# Tuning a nanobody against a Clostridium FeoC domain protein

The starting design was a 118-residue nanobody that set all three of its binding loops, the CDRs, against an HTH-type FeoC domain-containing transcriptional regulator from Clostridium. Every structure and binding outcome here was predicted, and nothing was measured.

Target sequence: MLSKLLEGLEKALKNYKIKLTDNQIQSLSEILDFYSGGVIPMRTVRRELNLSMDETEDLMIYLETKGILKSAYKVYCPDKSECIREEIYDDVRDIPKAHCDKCDERCIYLKNIIVVFKVV

Starting nanobody: QVQLQESGGGLVQAGGSLRLSCAGSGRTSHILSMAWFRQAPGKEREFVSSIILAEGYTVYRDSVKGRFTIARDNAANAVYLQMNSLKPEDTAVYYCAAQGRFSIDFYWGQGTQVTVSS

Co-folded model of the target and the binder:
């Protein structure tokens, strides 16, 4: 395990609102290392740290405020995968503005975007 | 849980202006975007405008572009819809909506009536 990652994580979590155990922090550091440079699944963090969904969401947002994670945007097309095969966008402005013939206007904005987190 | 409260609706003559407000409360740090929808009697609810709160990125229904402006106040967890050059066809109940970061579920306000007389 990278000692710098664990040390940085311990520092970031020192004053977090929930006191995580040493085992939880170790598990989180291992997950962050495994998914380095990519999307970290929130479900994996929830399961491995034995947290509620709300606690996991709050933790992931907190890690973003500390620069450990960054938000990206996943867009779904309910009709076919080809409209959203490249569905993860780092910048919301890169999501196509044009109406998708198969998704109407919904694939760009309110109904078809969720946040995922990438490990910085 | 997020709760939304609209205000600013009313009766206005064609060509006039109104400003709608929507304030959010509760777990607002989890909100990705806020939007306005409207529903006229006998018609389906339709999208009007949206804004992604963190980015300030906006989208408008074509029929309102240039007349309506959505704006955010992130400190107040609020969005506004400035409606100018109003037309009788803009008459509807206007609903504020919010989408959370991690779910496609929406939170909806109670709606506010906008009536544009000719």
């Amino acid at each position: 395990m990278l000692s710098k990652l664990l040390e940085g994580l311990e520092k970031a979590l020192k004053n977090y609102k929930i006191k995580l155990t040493d085992n939880q922090i170790q598990s989180l550091s291992e997950i962050l290392d495994f998914y380095s440079g990519g999307v970290i699944p929130m479900r994996t963090v929830r399961r491995e740290l034995n947290l509620s969904m709300d606690e996991t969401e709050d933790l992931m947002i907190y890690l973003e405020t500390k620069g450990i994670l960054k938000s990206a945007y996943k867009v779904y097309c309910p009709d076919k995968s080809e409209c959203i095969r490249e569905e993860i966008y780092d910048d919301v402005r890169d999501i196509p503005k044009a109406h998708c013939d198969k998704c109407d206007e919904r694939c760009i904005y309110l109904k078809n975007i969720i946040v995922v987190f990438k490990v910085v | 849980q997020v709760q939304l409260q609209e205000s600013g609706g009313g009766l206005v003559q064609a060509g006039g202006s109104l400003r709608l407000s929507c304030a959010g409360s509760g777990r607002t740090s989890h909100i990705l975007s806020m939007a306005w929808f409207r529903q006229a009697p006998g018609k389906e609810r339709e999208f009007v405008s949206s804004i992604i709160l963190a980015e300030g990125y906006t989208v408008y229904r074509d029929s309102v572009k240039g007349r309506f402006t959505i704006a955010r106040d992130n400190a107040a967890n609020a969005v506004y819809l400035q409606m100018n050059s109003l037309k009788p066809e803009d008459t509807a109940v206007y609903y504020c909506a919010a989408q959370g970061r991690f779910s496609i579920d929406f939170y909806w306000g109670q709606g506010t009536q906008v009536t544009v007389s000719s």

Residues are numbered sequentially along each chain, without an antibody scheme. CDR1 faced the target's acidic D54, E57 and D58, while CDR2 rested on target V92 and R93. CDR3 made a backbone hydrogen bond with target V115 and reached across to the neighbouring helices.

Each variant was built on the running best, initially this design, and its changes were carried forward only if the prediction improved.

## 1. F102->G

In CDR3, F102 lay against target M42, E57, I61, V115 and F117. Computed against the running best, the change to glycine was strongly negative for binding. No reliable pose emerged, suggesting that the ring anchored the nanobody in this largely hydrophobic patch.

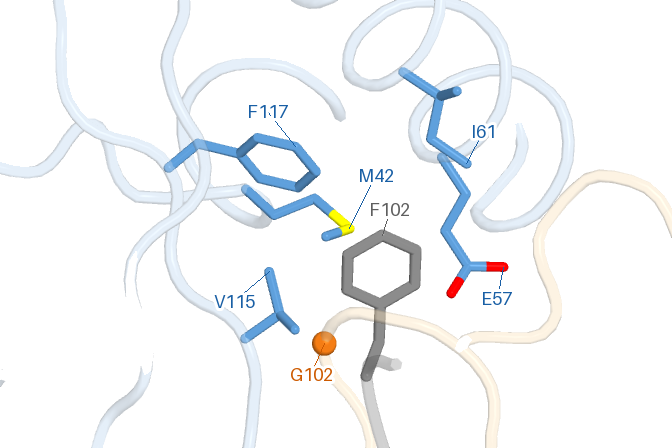
F102->G, with the old side chain in gray, the new residue in orange, and target M42, E57, I61, V115 and F117 in blue. In every panel, a dashed line is a polar contact in that particular model; some don't hold up in repeat predictions, and the text doesn't count them.

## 2. Y57->I

CDR2's Y57 rested on target V92 and R93. The variant was predicted to associate about as readily as the running best. Isoleucine kept those contacts, so an aromatic ring seemed unnecessary, although binder E55 lost its bonds to target Y73 and R93.

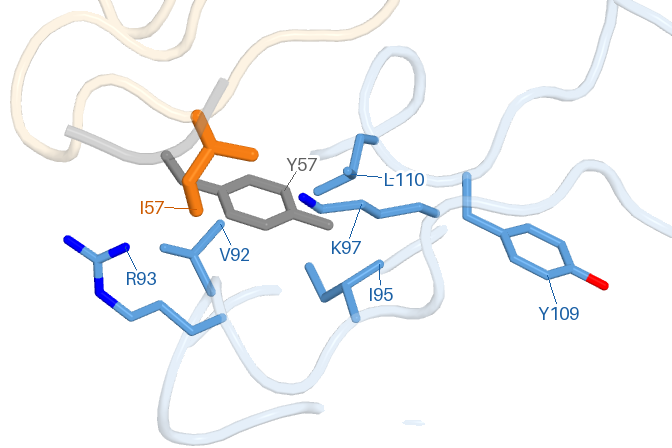
Y57->I near target V92, R93 and Y109.

## 3. S33->A + F102->I

S33 in CDR1 had no steady partner, while binder F102 filled the hydrophobic patch. This variant was predicted to bind less strongly than the running best. A33 met target L110, and I102 retained target M42, E57 and F117 but lost I61 and V115. Poorer filling of the patch was a plausible cause, though the changes were not separated.

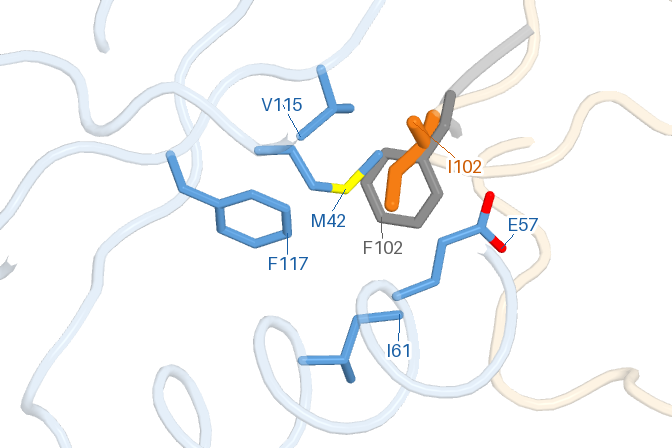
F102->I among target M42, E57, I61, V115 and F117.

## 4. E55->Q + I104->F

E55 in CDR2 hydrogen-bonded to target Y73, touched V92 and formed a salt bridge with R93, but sat near the similarly charged D91. I104 in CDR3 only grazed target I114. The computed outcome was positive for binding, and the pair entered the running best.

Q55 kept the contacts with target Y73 and V92 and made a backbone hydrogen bond with R93. F104 spread over target Y76, N112 and I114. Relief of charge repulsion, fuller packing or both could explain the gain.

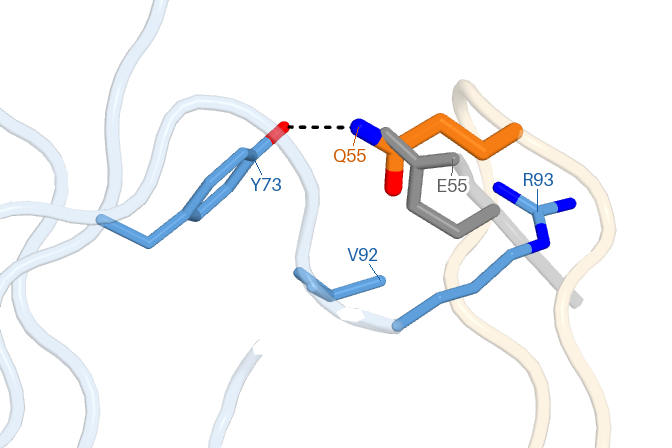
E55->Q beside target Y73, V92 and R93.

## 5. Q99->K

CDR3's Q99 leaned on target K111 and hydrogen-bonded to its backbone. The lysine variant was expected to associate more readily and became the running best. K99 lay along target L110 and K111 and bonded to the backbone of I113. Its longer reach probably mattered, as no salt bridge appeared.

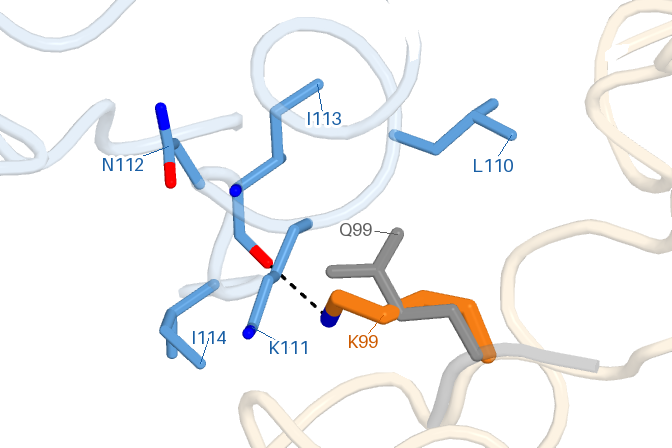
Q99->K alongside target L110 through I114.

## 6. L32->I

In the running best, CDR1's L32 touched target Y73, I113 and V115. With isoleucine, modelled binding was weaker. I32 reached only target Y73, and binder F47 and F106 lost target L110. Branching closer to the backbone may have fitted this surface less well.

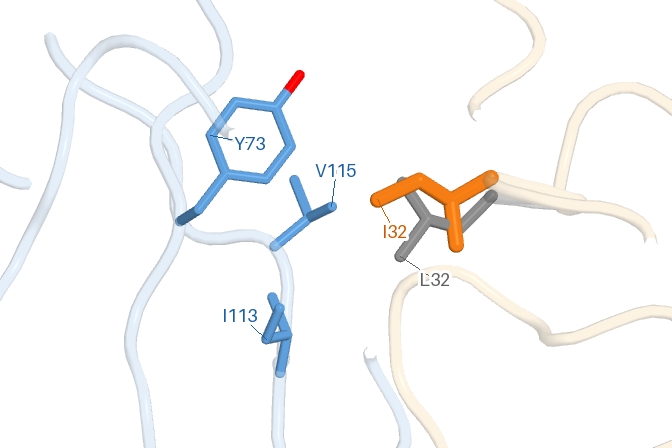
L32->I facing target Y73, I113 and V115.

## 7. S33->A + R101->K

Binder S33 brushed target L110. R101 in CDR3 touched target I61 and V115, formed a salt bridge with E64 and bonded backbone to backbone with V115. The pair was computed as positive for binding and joined the running best.

A33 settled against target L110, while K101 kept only the V115 interactions. Alanine's methyl group plausibly suited the leucine better than a hydroxyl did, but neither change can take sole credit. The salt bridge appeared dispensable.

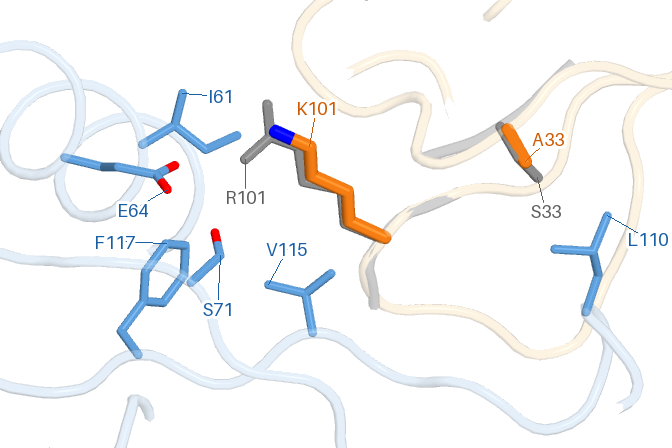
S33->A + R101->K with target I61, E64, L110 and V115.

## 8. R27->K

R27 in CDR1 formed salt bridges with target D54 and D58, also packing against D54 and bonding to its backbone. The variant was predicted to associate about as readily as the running best. K27 kept just the bridge to target D54, while framework F47 gained target R106 and C107, perhaps offsetting the losses.

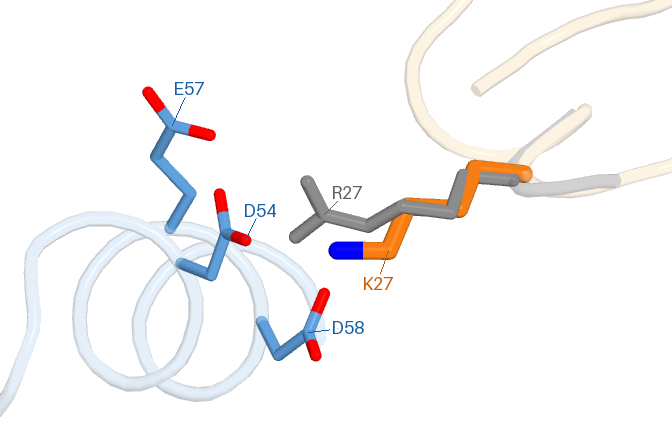
R27->K opposite target D54, E57 and D58.

## 9. A33->Y + F102->N

Binder A33 sat on target L110, and binder F102 occupied the hydrophobic patch. Predicted binding was far weaker than for the running best. Y33 still touched target L110, but N102 only skimmed its surroundings, and binder L32 lost target Y73. A small polar amide was probably a poor substitute for the ring, though tyrosine's bulk may have contributed.

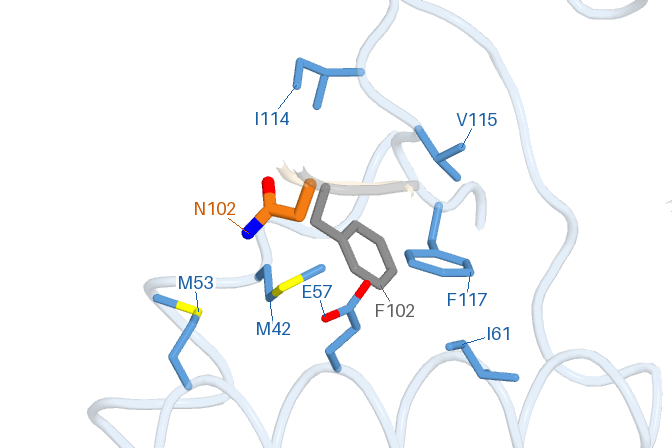
F102->N amid target M42, M53, E57, I61 and F117.

## 10. H30->T

H30 in CDR1 lay against target E57 and I61 and hydrogen-bonded to D58. Against the running best, the computed outcome was essentially flat. T30 made only glancing contact, but binder R27 gained a salt bridge to target E57 and binder S29 met target I61, so the loop may have compensated.

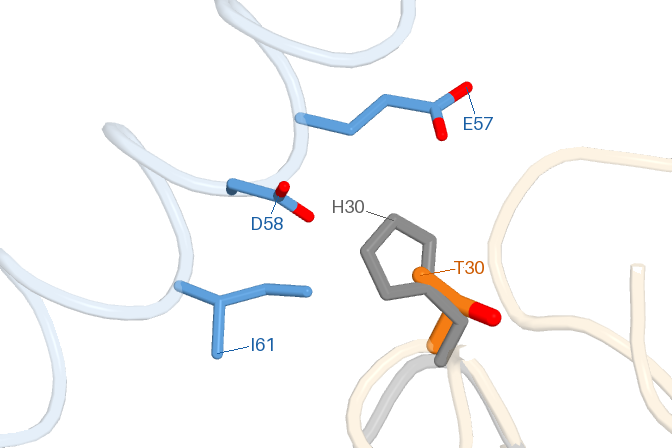
H30->T beside target E57, D58 and I61.

## 11. L32->A + Y57->G

Binder L32 touched target Y73 and I113, while binder Y57 covered target V92 and R93. The variant was expected to associate less readily than the running best. A32 scarcely reached target V115, G57 had no steady contact, and binder Q55 lost its bond to target Y73. Lost packing at either site could account for the decline.

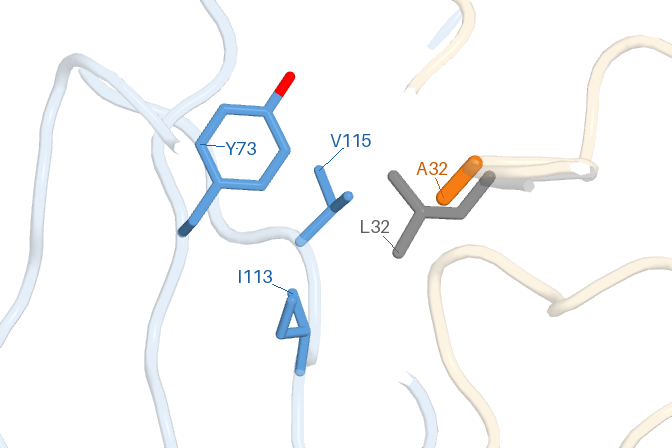
L32->A with target Y73, I113 and V115.

## 12. L32->Y + S103->L

Binder L32 rested on target Y73 and I113, and CDR3's S103 grazed target I113 and I114. This variant was modelled to bind far less strongly than the running best.

Y32 contacted target Y73 and V115, while L103 found no stable partner. The pose shifted, and binder K101 lost its backbone bond with target V115. The added bulk may have been too much for the original fit.

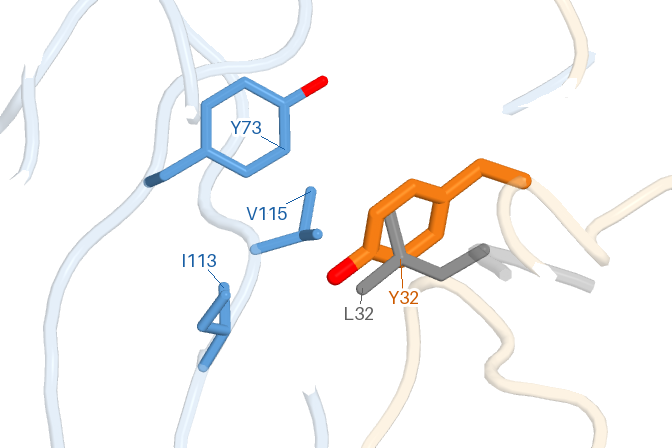
L32->Y near target Y73, I113 and V115.

## 13. K99->S + F102->W

Binder K99 lay along target L110 and K111 and bonded to the I113 backbone, while binder F102 filled the hydrophobic patch. Relative to the running best, the computed effect was strongly negative.

S99 kept only target L110. W102 touched the same residues as phenylalanine, but binder H30 lost target D58 and I61, and binder A33 lost target L110. Either lysine's removal or crowding by the larger ring could have been responsible.

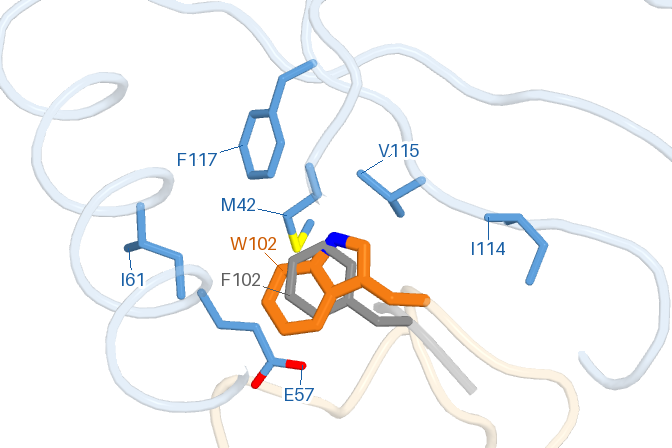
F102->W among target M42, E57, I61, V115 and F117.

## 14. S103->G

Binder S103 made only light contact with target I113 and I114. The glycine variant was predicted to associate about as readily as the running best. G103 brushed the same residues, suggesting that the serine side chain contributed little.

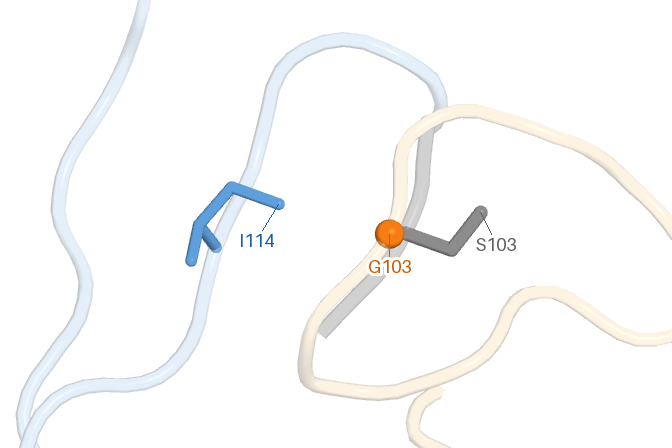
S103->G next to target I114.

## 15. I52->T

I52 in CDR2 leaned on target V92. Modelled binding was about as strong as for the running best. T52 preserved the contact, probably because threonine has a similar branched shape and still offers a methyl group.

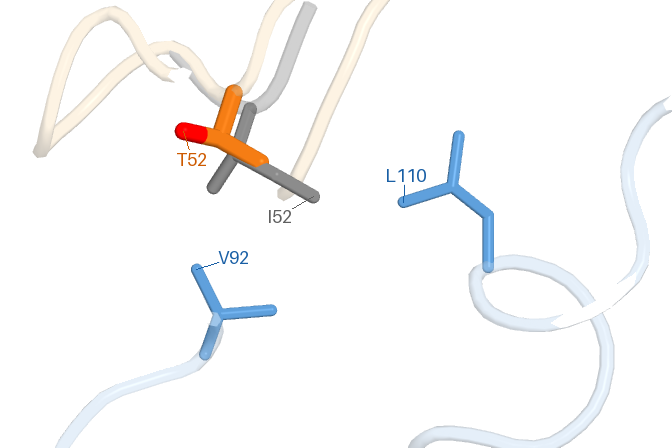
I52->T with target V92 and L110.

## 16. S29->L + Q55->V

S29 in CDR1 grazed target I61, while binder Q55 engaged target Y73, V92 and R93. The computed outcome was roughly flat against the running best. L29 packed against target I61. V55 kept the backbone bond with target R93 and packed against it, but lost Y73 and V92. Gains and losses may have cancelled.

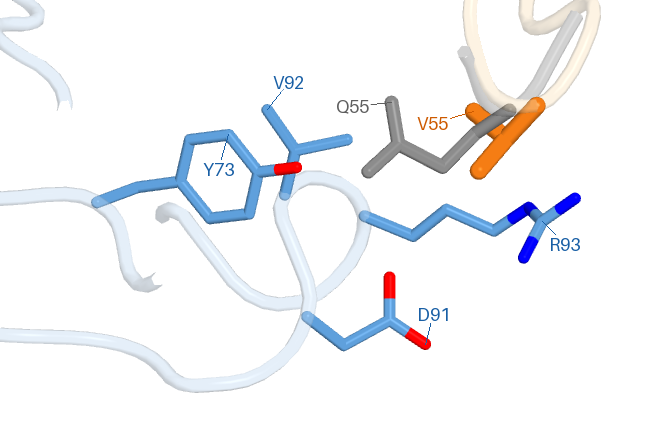
Q55->V beside target Y73, D91, V92 and R93.

## 17. S103->L

Binder S103, lightly touching target I113 and I114, now became leucine with no accompanying change. The variant was expected to associate less readily than the running best. L103 met target Y76 and I114, but binder F104 lost target N112. Leucine may have competed for a surface its neighbour already used.

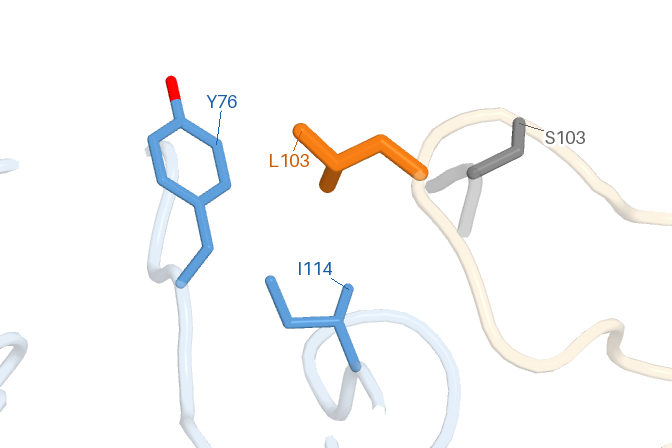
S103->L near target Y76 and I114.

## What this target wants from a binder

The best design overall was variant 7, carrying S33->A + E55->Q + Q99->K + R101->K + I104->F. It was predicted to bind far better than the start, with a confidently modelled interface.

Final nanobody: QVQLQESGGGLVQAGGSLRLSCAGSGRTSHILAMAWFRQAPGKEREFVSSIILAQGYTVYRDSVKGRFTIARDNAANAVYLQMNSLKPEDTAVYYCAAKGKFSFDFYWGQGTQVTVSS

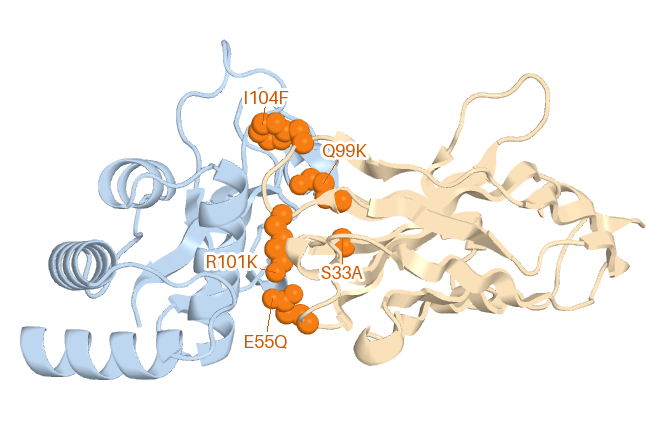
The final complex, with the target in pale blue, the binder in pale orange and side chains that differ from the start as orange spheres.

Above all, the predictions favored phenylalanine at binder position 102, against target M42, E57, I61, V115 and F117. They also favored lysine at 99, reaching the backbone of target I113, and leucine at 32, against target Y73 and I113. Neutral glutamine at 55 with phenylalanine at 104 helped as a pair, as did alanine at 33 with lysine at 101, which preserved the backbone bond to target V115.

Binder positions 27, 30, 52 and 57 each tolerated a smaller side chain, and 103 was best kept small. The predictions argued against replacing F102 or L32, or putting leucine at 103. Extra bulk was no guarantee of a better fit, and the favored design relied on close hydrophobic packing and backbone hydrogen bonds even as it gave up some salt bridges.